# A minibinder against DnrO

The target was the DnrO protein from Skermanella.

Target sequence: MNVRKPLLSALLAASLMSATTGDSLAAVSPSHQGHADTGAAIAELTLNDGQKWPSDAALREGMTEIRATLRASMGQIHGGNFSAAEYAALADRVESQVDGLVRNCRLPPEADAQLHLVIADILDGAEMMRKDNGRIEGAIKLMRTLHAYGDYFDHPDWHAAAN

Starting minibinder: MSEKEKKEELEKRFKKAKEIIEKTIEEYPELKKRFGKMPGILHRLFFSSPPPPSIKEIHVKLIENQAKEAIKEAEEVKKARQ

Here is the predicted structure of the unmutated complex.
């Protein structure tokens, strides 16, 4: 039986320094001006020297409310039973929850800068949900953004309740 | 373009887009429910704790898209009034 050995460490170290040809992404997205091309905003997230960023009670409460709001709709969204008016109402509610979060959250400057990336993608996802040809993609962006938040911010039990 | 010039350009673009939205809502109050909240949210994010220019540019693109959509919906309200 032939056993394939992954020699990934040596190849990846050498080849990644020379060329990732996937950067043609800029050529595929310029026509989507209604989207800030912000699938990339959470891609810019960093850890605090290997540690998650601090959160405060306002951030944790606000993010919990946004996640609950989105989760309450996901069954109908996946089933294709979510109207344009329902998507707009969901977007309105998410925007209101972000407004409350931004008004009340107080983080150290470095953590606050990272939170700006998370919020940018939440707001972009909400705007996508208002548009005829981006609604489901907007909801998916919100889900991915909420997942990434838990990877970068210290929010106890975030992933334990995730689905 | 220098870092200072880039920051000034981003701020100018932000303020222009915010003004467009505010003037559009003033003329077409029907649009306030949809467009009235985002300018304040983004203003606080843009000016309260200055992020790096790349993050500022993301927020500028968001508010510019909002201004474009506000103009588009204002045109539809204007046509409906006629």
């Amino acid at each position: 039986m032939n056993v394939r050995k992954p020699l990934l460490s040596a190849l990846l170290a050498a080849s990644l320094m020379s060329a990732t040809t996937g950067d043609s992404l800029a050529a595929v997205s310029p026509s989507h001006q209604g989207h800030a091309d912000t699938g990339a905003a959470i891609a810019e997230l960093t850890l605090n020297d290997g540690q998650k960023w601090p959160s405060d009670a306002a951030l944790r409460e606000g993010m919990t409310e946004i996640r609950a709001t989105l989760r309450a709709s996901m069954g109908q969204i996946h089933g294709g039973n979510f109207s344009a008016a329902e998507y707009a109402a969901l977007a309105d509610r998410v925007e209101s929850q972000v407004d409350g979060l931004v008004r009340n959250c107080r983080l150290p400057p470095e953590a606050d800068a990272q939170l700006h990336l998370v919020i940018a993608d939440i707001l972009d996802g909400a705007e996508m949900m208002r548009k005829d040809n981006g609604r489901i993609e907007g909801a998916i962006k919100l889900m991915r953004t909420l997942h990434a938040y838990g990877d970068y911010f210290d929010h106890p039990d975030w992933h334990a309740a995730a689905n | 373009m220098s870092e200072k010039e880039k920051k000034e350009e981003l701020e100018k673009r932000f303020k222009k887009a915010k003004e467009i939205i505010e003037k559009t809502i003033e003329e077409y109050p029907e649009l306030k429910k949809r467009f009235g909240k985002m300018p304040g949210i983004l203003h606080r994010l843009f000016f309260s704790s200055p992020p790096p220019p790349s993050i500022k540019e993301i927020h500028v693109k968001l508010i510019e898209n909002q201004a474009k959509e506000a103009i588009k919906e204002a045109e539809e309200v204007k046509k409906a009034r006629q």

All structures were computed rather than measured, as was every verdict on whether a mutation strengthened, weakened or maintained binding.

## The binder's second helix

The first design, K37S, scored below the starting binder. In the binder's second helix, Lys37 had lain against the target's Glu95 and hydrogen-bonded to Ser96. Serine only grazed Glu95, suggesting that this position needed a longer reach.

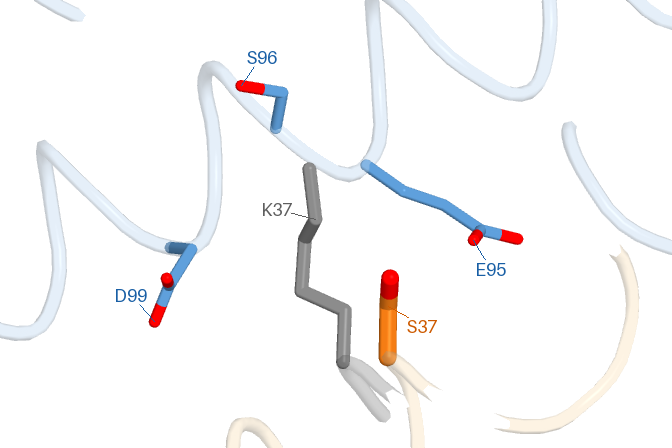
K37S beside the target's Glu95, Ser96 and Asp99, with the old side chain gray, the new one orange and target residues blue. Here and below, any dashes link polar atoms that lie close in one sampled model; the text counts only contacts that most of the models share.

R44Y/S49G scored far below the starting binder. Arg44 had formed a salt bridge with the target's Asp99 and packed against Val102 and Arg103, while Ser49, in the following loop, had brushed Asp112 and His116. Tyrosine cannot supply arginine's charge, and glycine makes a loop more flexible. Either could have mattered, but no reliable binding arrangement was predicted.

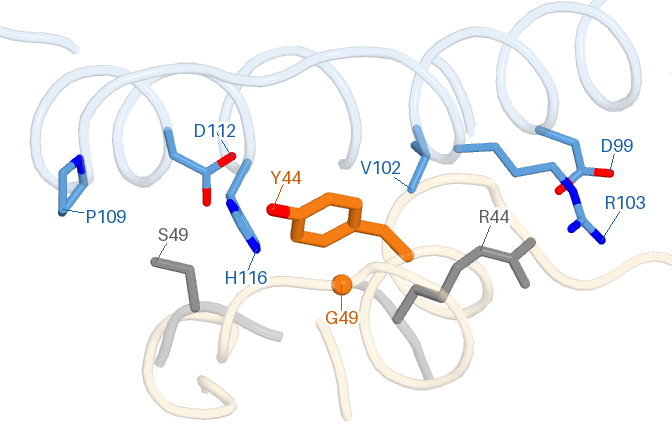
R44Y/S49G laid onto the earlier pose, near the target's Asp99, Val102, Arg103, Asp112 and His116.

With L45F, the design fell far below the starting binder. Leu45 had nestled among the target's Val102, His116 and Ile119, its backbone hydrogen-bonding to His116. Phenylalanine touched the same residues, but the hydrogen bond disappeared and the binder's Arg44 left Val102. The ring was probably a poor fit for a site that suited leucine's smaller, branched shape.

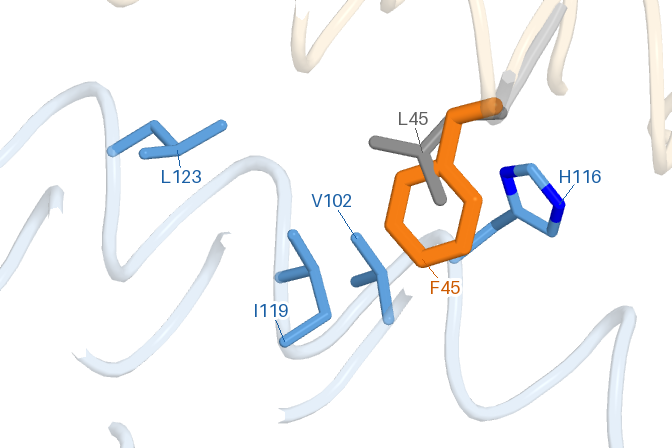
L45F among the target's Val102, His116, Ile119 and Leu123.

## The surface around the target's His116

P51L scored above the starting binder and became the running best. In the binder's loop, Pro51 had rested on the target's His116, whereas leucine reached Ala113 as well. The binder's His59 also gained a hydrogen bond to the backbone of His116. Covering more of this patch with a nonpolar side chain plausibly accounted for the gain.

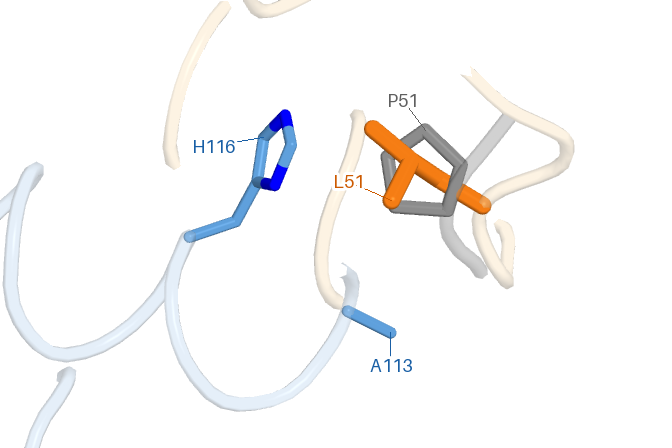
P51L beside the target's Ala113 and His116.

L42Q/L45G came in far below the running best. Leu42, in the second helix, had only skimmed the target's Leu123, while Leu45 had occupied the site between Val102, His116 and Ile119. The model could not place this design with confidence. Glycine presumably left that site empty and loosened the helix, although the polar glutamine may have contributed.

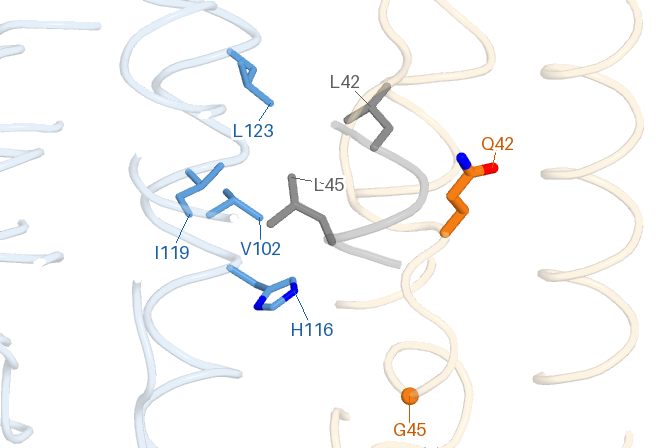
L42Q/L45G laid onto the earlier pose, near the target's Val102, His116, Ile119 and Leu123.

L42Y/H59F scored above the running best and replaced it, carrying P51L along. Tyr42 packed against the target's Leu123, which leucine had scarcely reached, and the binder's Met38 withdrew from that residue. In the third helix, Phe59 kept histidine's packing on the target's His116 and Ala120 but gave up the hydrogen bond. Aromatic rings appeared to suit this largely nonpolar stretch, though neither mutation was tested alone.

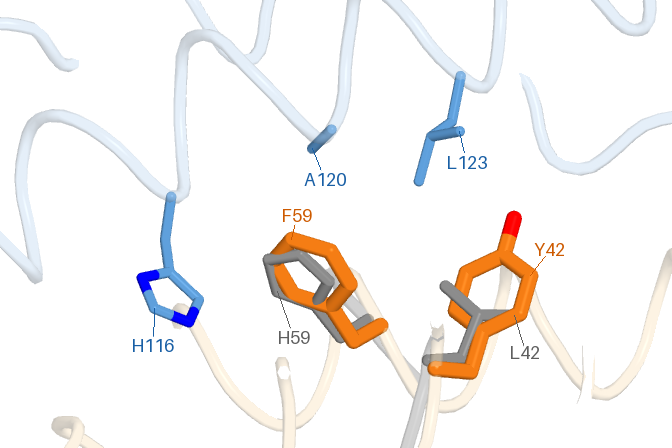
L42Y/H59F against the target's His116, Ala120 and Leu123.

## The charged rim and the central contacts

K68V/E69R scored far below the running best. Neither lysine nor valine at position 68 made lasting contact with the target. Glu69, in the third helix, had formed a salt bridge with the target's Lys131 while lying near Glu127. Arginine reversed those relationships, pairing with Glu127 and bringing positive charge near Lys131, and the binder shifted. The reversal may have pulled it out of place, but valine, which favors helices less than lysine does, could have shared the blame.

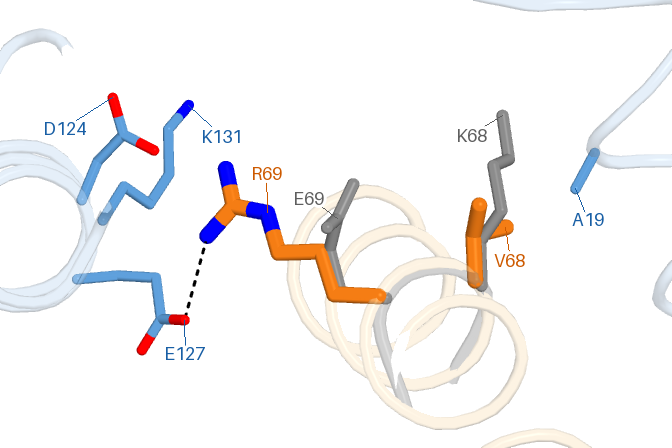
K68V/E69R near the target's Asp124, Glu127 and Lys131, with the old binder laid onto the new pose.

L45P also landed far below the running best. Proline kept contact with the target's His116 but lost leucine's packing on Val102 and Ile119, along with the backbone hydrogen bond. The binder moved, and its Arg44 exchanged the Asp99 salt bridge for a hydrogen bond to the backbone of Val102. Proline likely distorted the helix as well as underfilling the site.

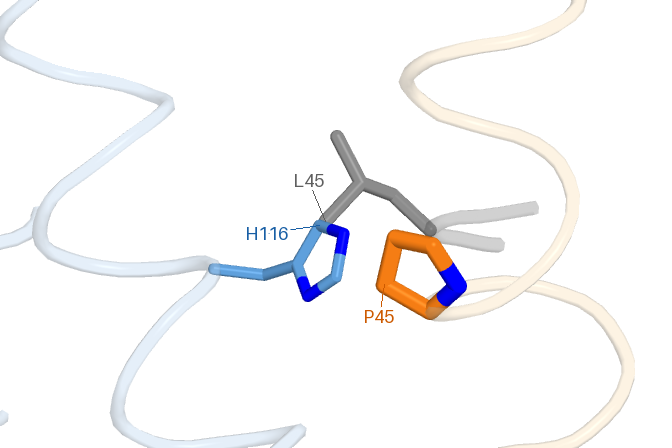
L45P beside the target's His116, with the old binder laid onto the new pose.

The design carrying I55P/F59T scored far below the running best. Ile55 had covered the target's Ala113 and Leu117, and Phe59 had covered His116 and Ala120. No dependable pose emerged. Proline could have disturbed the third helix and threonine offered much less nonpolar surface, but their effects could not be separated.

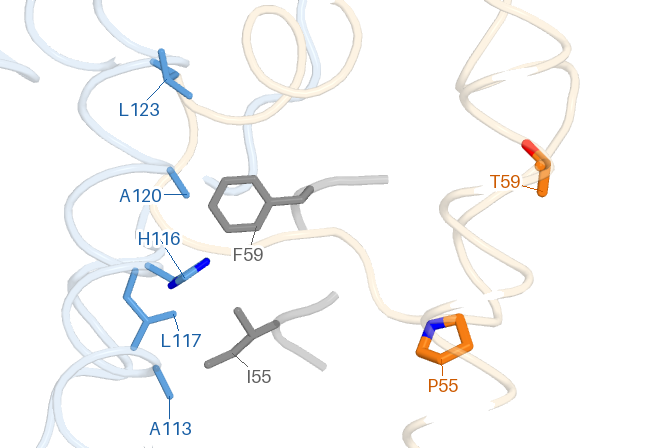
I55P/F59T laid onto the earlier pose, near the target's Ala113, His116, Leu117 and Ala120.

## The surface around the target's Glu95 and Glu127

M38K/K56Q scored about level with the running best, which was retained. Met38, in the second helix, had packed on the target's Glu95. Lysine formed salt bridges with Glu95 and Glu127 but also approached the positive Arg130, and the binder's Arg44 lost contact with Val102. Position 56 stayed clear of the target. Repulsion and the cost of shedding water may have offset the new charge pairs.

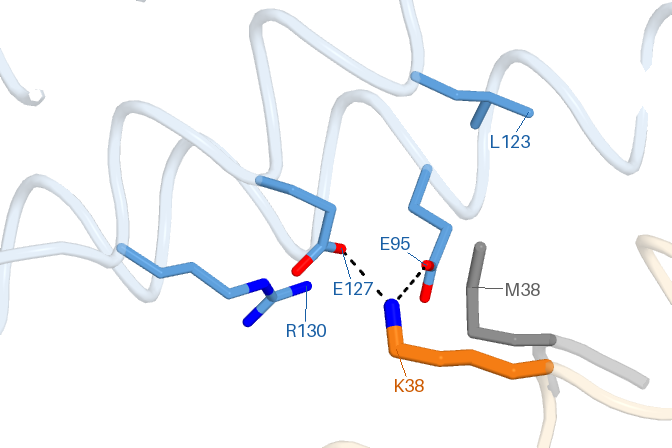
M38K among the target's Glu95, Leu123, Glu127 and Arg130.

R34H/I58M dropped far below the running best. Histidine still lay against the target's Arg130, but it reduced Arg34's salt bridge with Glu127 to a hydrogen bond. In the third helix, Met58 packed on the target's Ala41 and Leu117, which isoleucine had only grazed. The lost charge pair was a plausible cause, though an unfavorable effect of methionine could not be excluded.

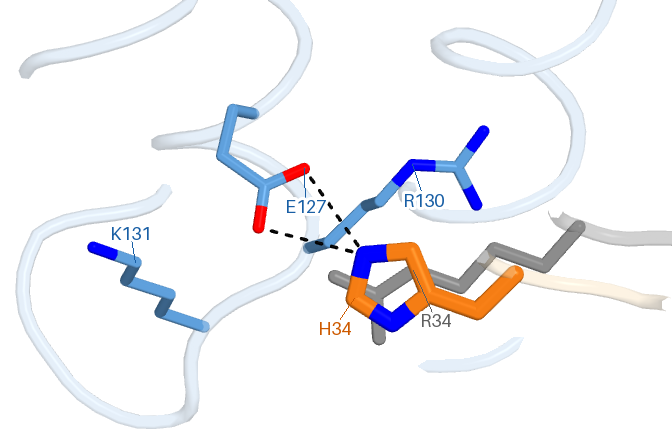
R34H beside the target's Glu127, Arg130 and Lys131.

M38K/E69T roughly matched the running best and was not adopted. Lys38 again paired with the target's Glu95 and Glu127 near Arg130. Thr69 made no steady contact, giving up both the salt bridge to Lys131 and the unfavorable approach to Glu127. Since M38K had also appeared in an earlier neutral design, the Lys131 bridge seemed dispensable, at least with Lys38 present.

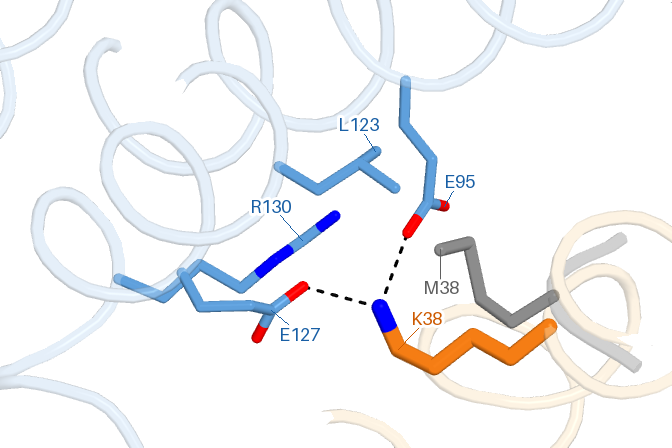
M38K, shown again with the target's Glu95, Leu123, Glu127 and Arg130.

K37R/I58V scored on a par with the running best, leaving it in place. Arg37 preserved packing on the target's Glu95 and Ser96, while losing both the Glu95 salt bridge that lysine made in the running best and its closeness to Arg130. Val58 merely brushed Ala120. Taken with the serine result, this suggested that reach at position 37 mattered more than a particular charge pair.

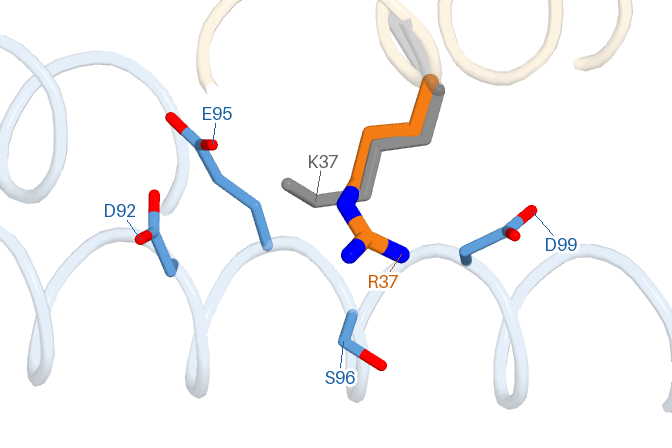
K37R near the target's Asp92, Glu95, Ser96 and Asp99.

E69D scored much the same as the running best and was set aside. The shorter aspartate no longer packed on the target's Lys131, but it kept the salt bridge and remained near Glu127. Elsewhere, the binder's Lys37 gained a bridge to Asp92 and Arg44 left Val102. This rim position apparently tolerated either acid.

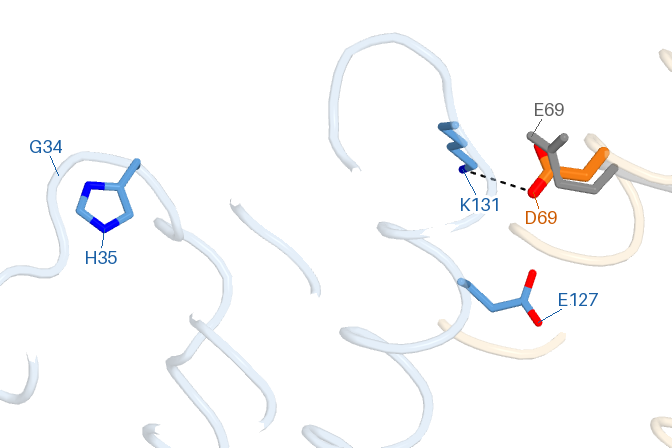
E69D near the target's Glu127 and Lys131.

## The edges and center of the interface

K68F scored about even with the running best and was not kept. Lysine had made no steady contact, whereas phenylalanine packed against the target's Leu25 and Pro30, and the pose shifted. These residues lay outside the main helical site, and the added contacts did not explain why predicted binding stayed level.

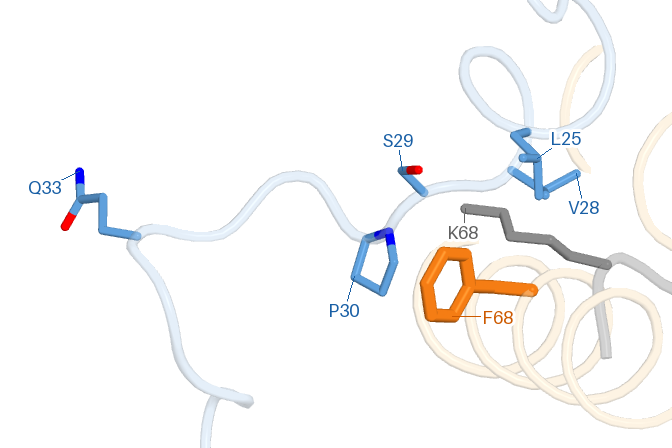
K68F near the target's Leu25, Val28, Ser29, Pro30 and Gln33.

R44Y/N65W finished far below the running best. Tyr44 still touched the target's Val102 but lost arginine's salt bridge to Asp99 and packing on Arg103. In the third helix, Trp65 lay against Glu127 and Lys131, where asparagine had hardly reached Glu127. The binder shifted, taking its Leu45 off Val102, Ile55 off Ala113 and Leu62 off Ala120. Both designs containing R44Y had fared badly, which implicated the loss of arginine without isolating it.

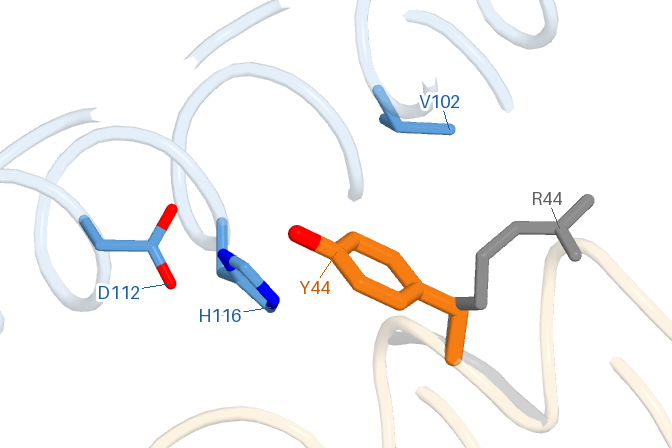
R44Y near the target's Val102, Asp112 and His116, with the old binder laid onto the new pose.

I41R/L62Y scored far below the running best. Ile41 had packed against the target's Asp99, and Leu62 against Ala120 and Asp124. Although arginine might have paired with Asp99, the prediction gave no convincing complex. One or both larger side chains may have crowded the space between the helices.

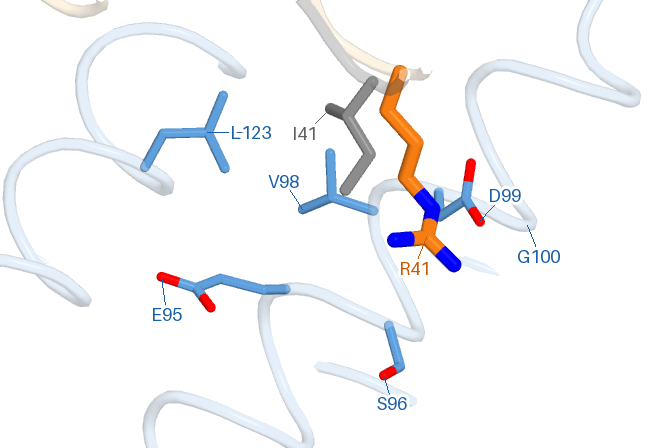
I41R laid onto the earlier pose, near the target's Glu95, Val98, Asp99 and Leu123.

S48E/L51Q ended up far below the running best. Ser48, at the end of the second helix, had made no lasting contact, while glutamate grazed the target's Asp112 and His116. Gln51 touched Ala113 and hydrogen-bonded to its backbone, but lost leucine's packing on His116. Uncovering His116, placing an acid near Asp112, or both could have lowered predicted binding.

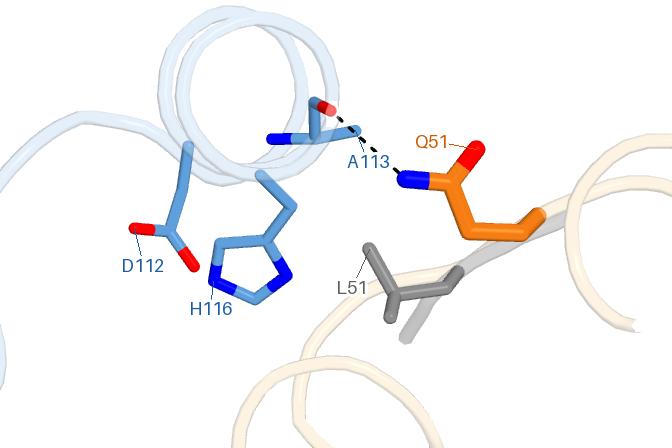
L51Q beside the target's Asp112, Ala113 and His116.

## What the target favored

The best design overall carried L42Y/P51L/H59F. It scored far above the starting binder, and its interface was predicted with confidence.

Final minibinder: MSEKEKKEELEKRFKKAKEIIEKTIEEYPELKKRFGKMPGIYHRLFFSSPLPPSIKEIFVKLIENQAKEAIKEAEEVKKARQ

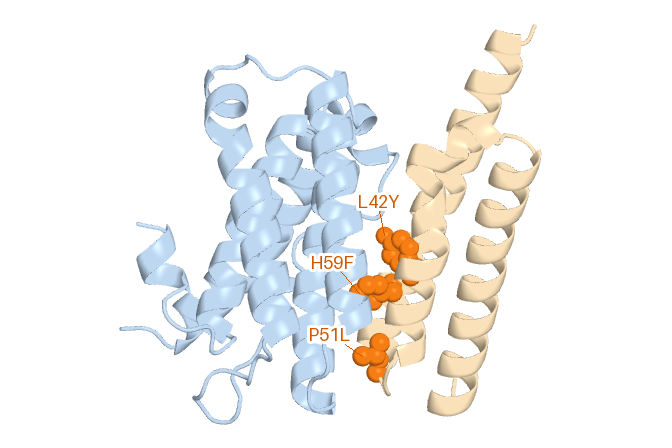
The final complex, with the target pale blue, the binder pale orange and the side chains that differ from the start as orange spheres.

The predictions favored close nonpolar coverage of the target from Ala113 to Leu123. Binder position 45 needed leucine's fit among Val102, His116 and Ile119, and position 51 did best with leucine across Ala113 and His116. The aromatic pair of Tyr42 on Leu123 and Phe59 on His116 and Ala120 improved predicted binding together. Ile41, Ile55 and Leu62 appeared worth keeping, though each was changed only alongside another residue.

Around this center, the predictions favored a long side chain at binder position 37 and, less certainly, arginines at 34 and 44 facing the target's Glu127 and Asp99. Positions 38, 68 and 69 allowed some variation, but added contacts there brought no predicted gain. The changes to avoid were proline or glycine in the contacting helices, a ring at position 45 and, on the evidence of paired mutations, extra bulk at 41 and 62, polar replacements in the nonpolar patch and charge reversal beside the target's Lys131.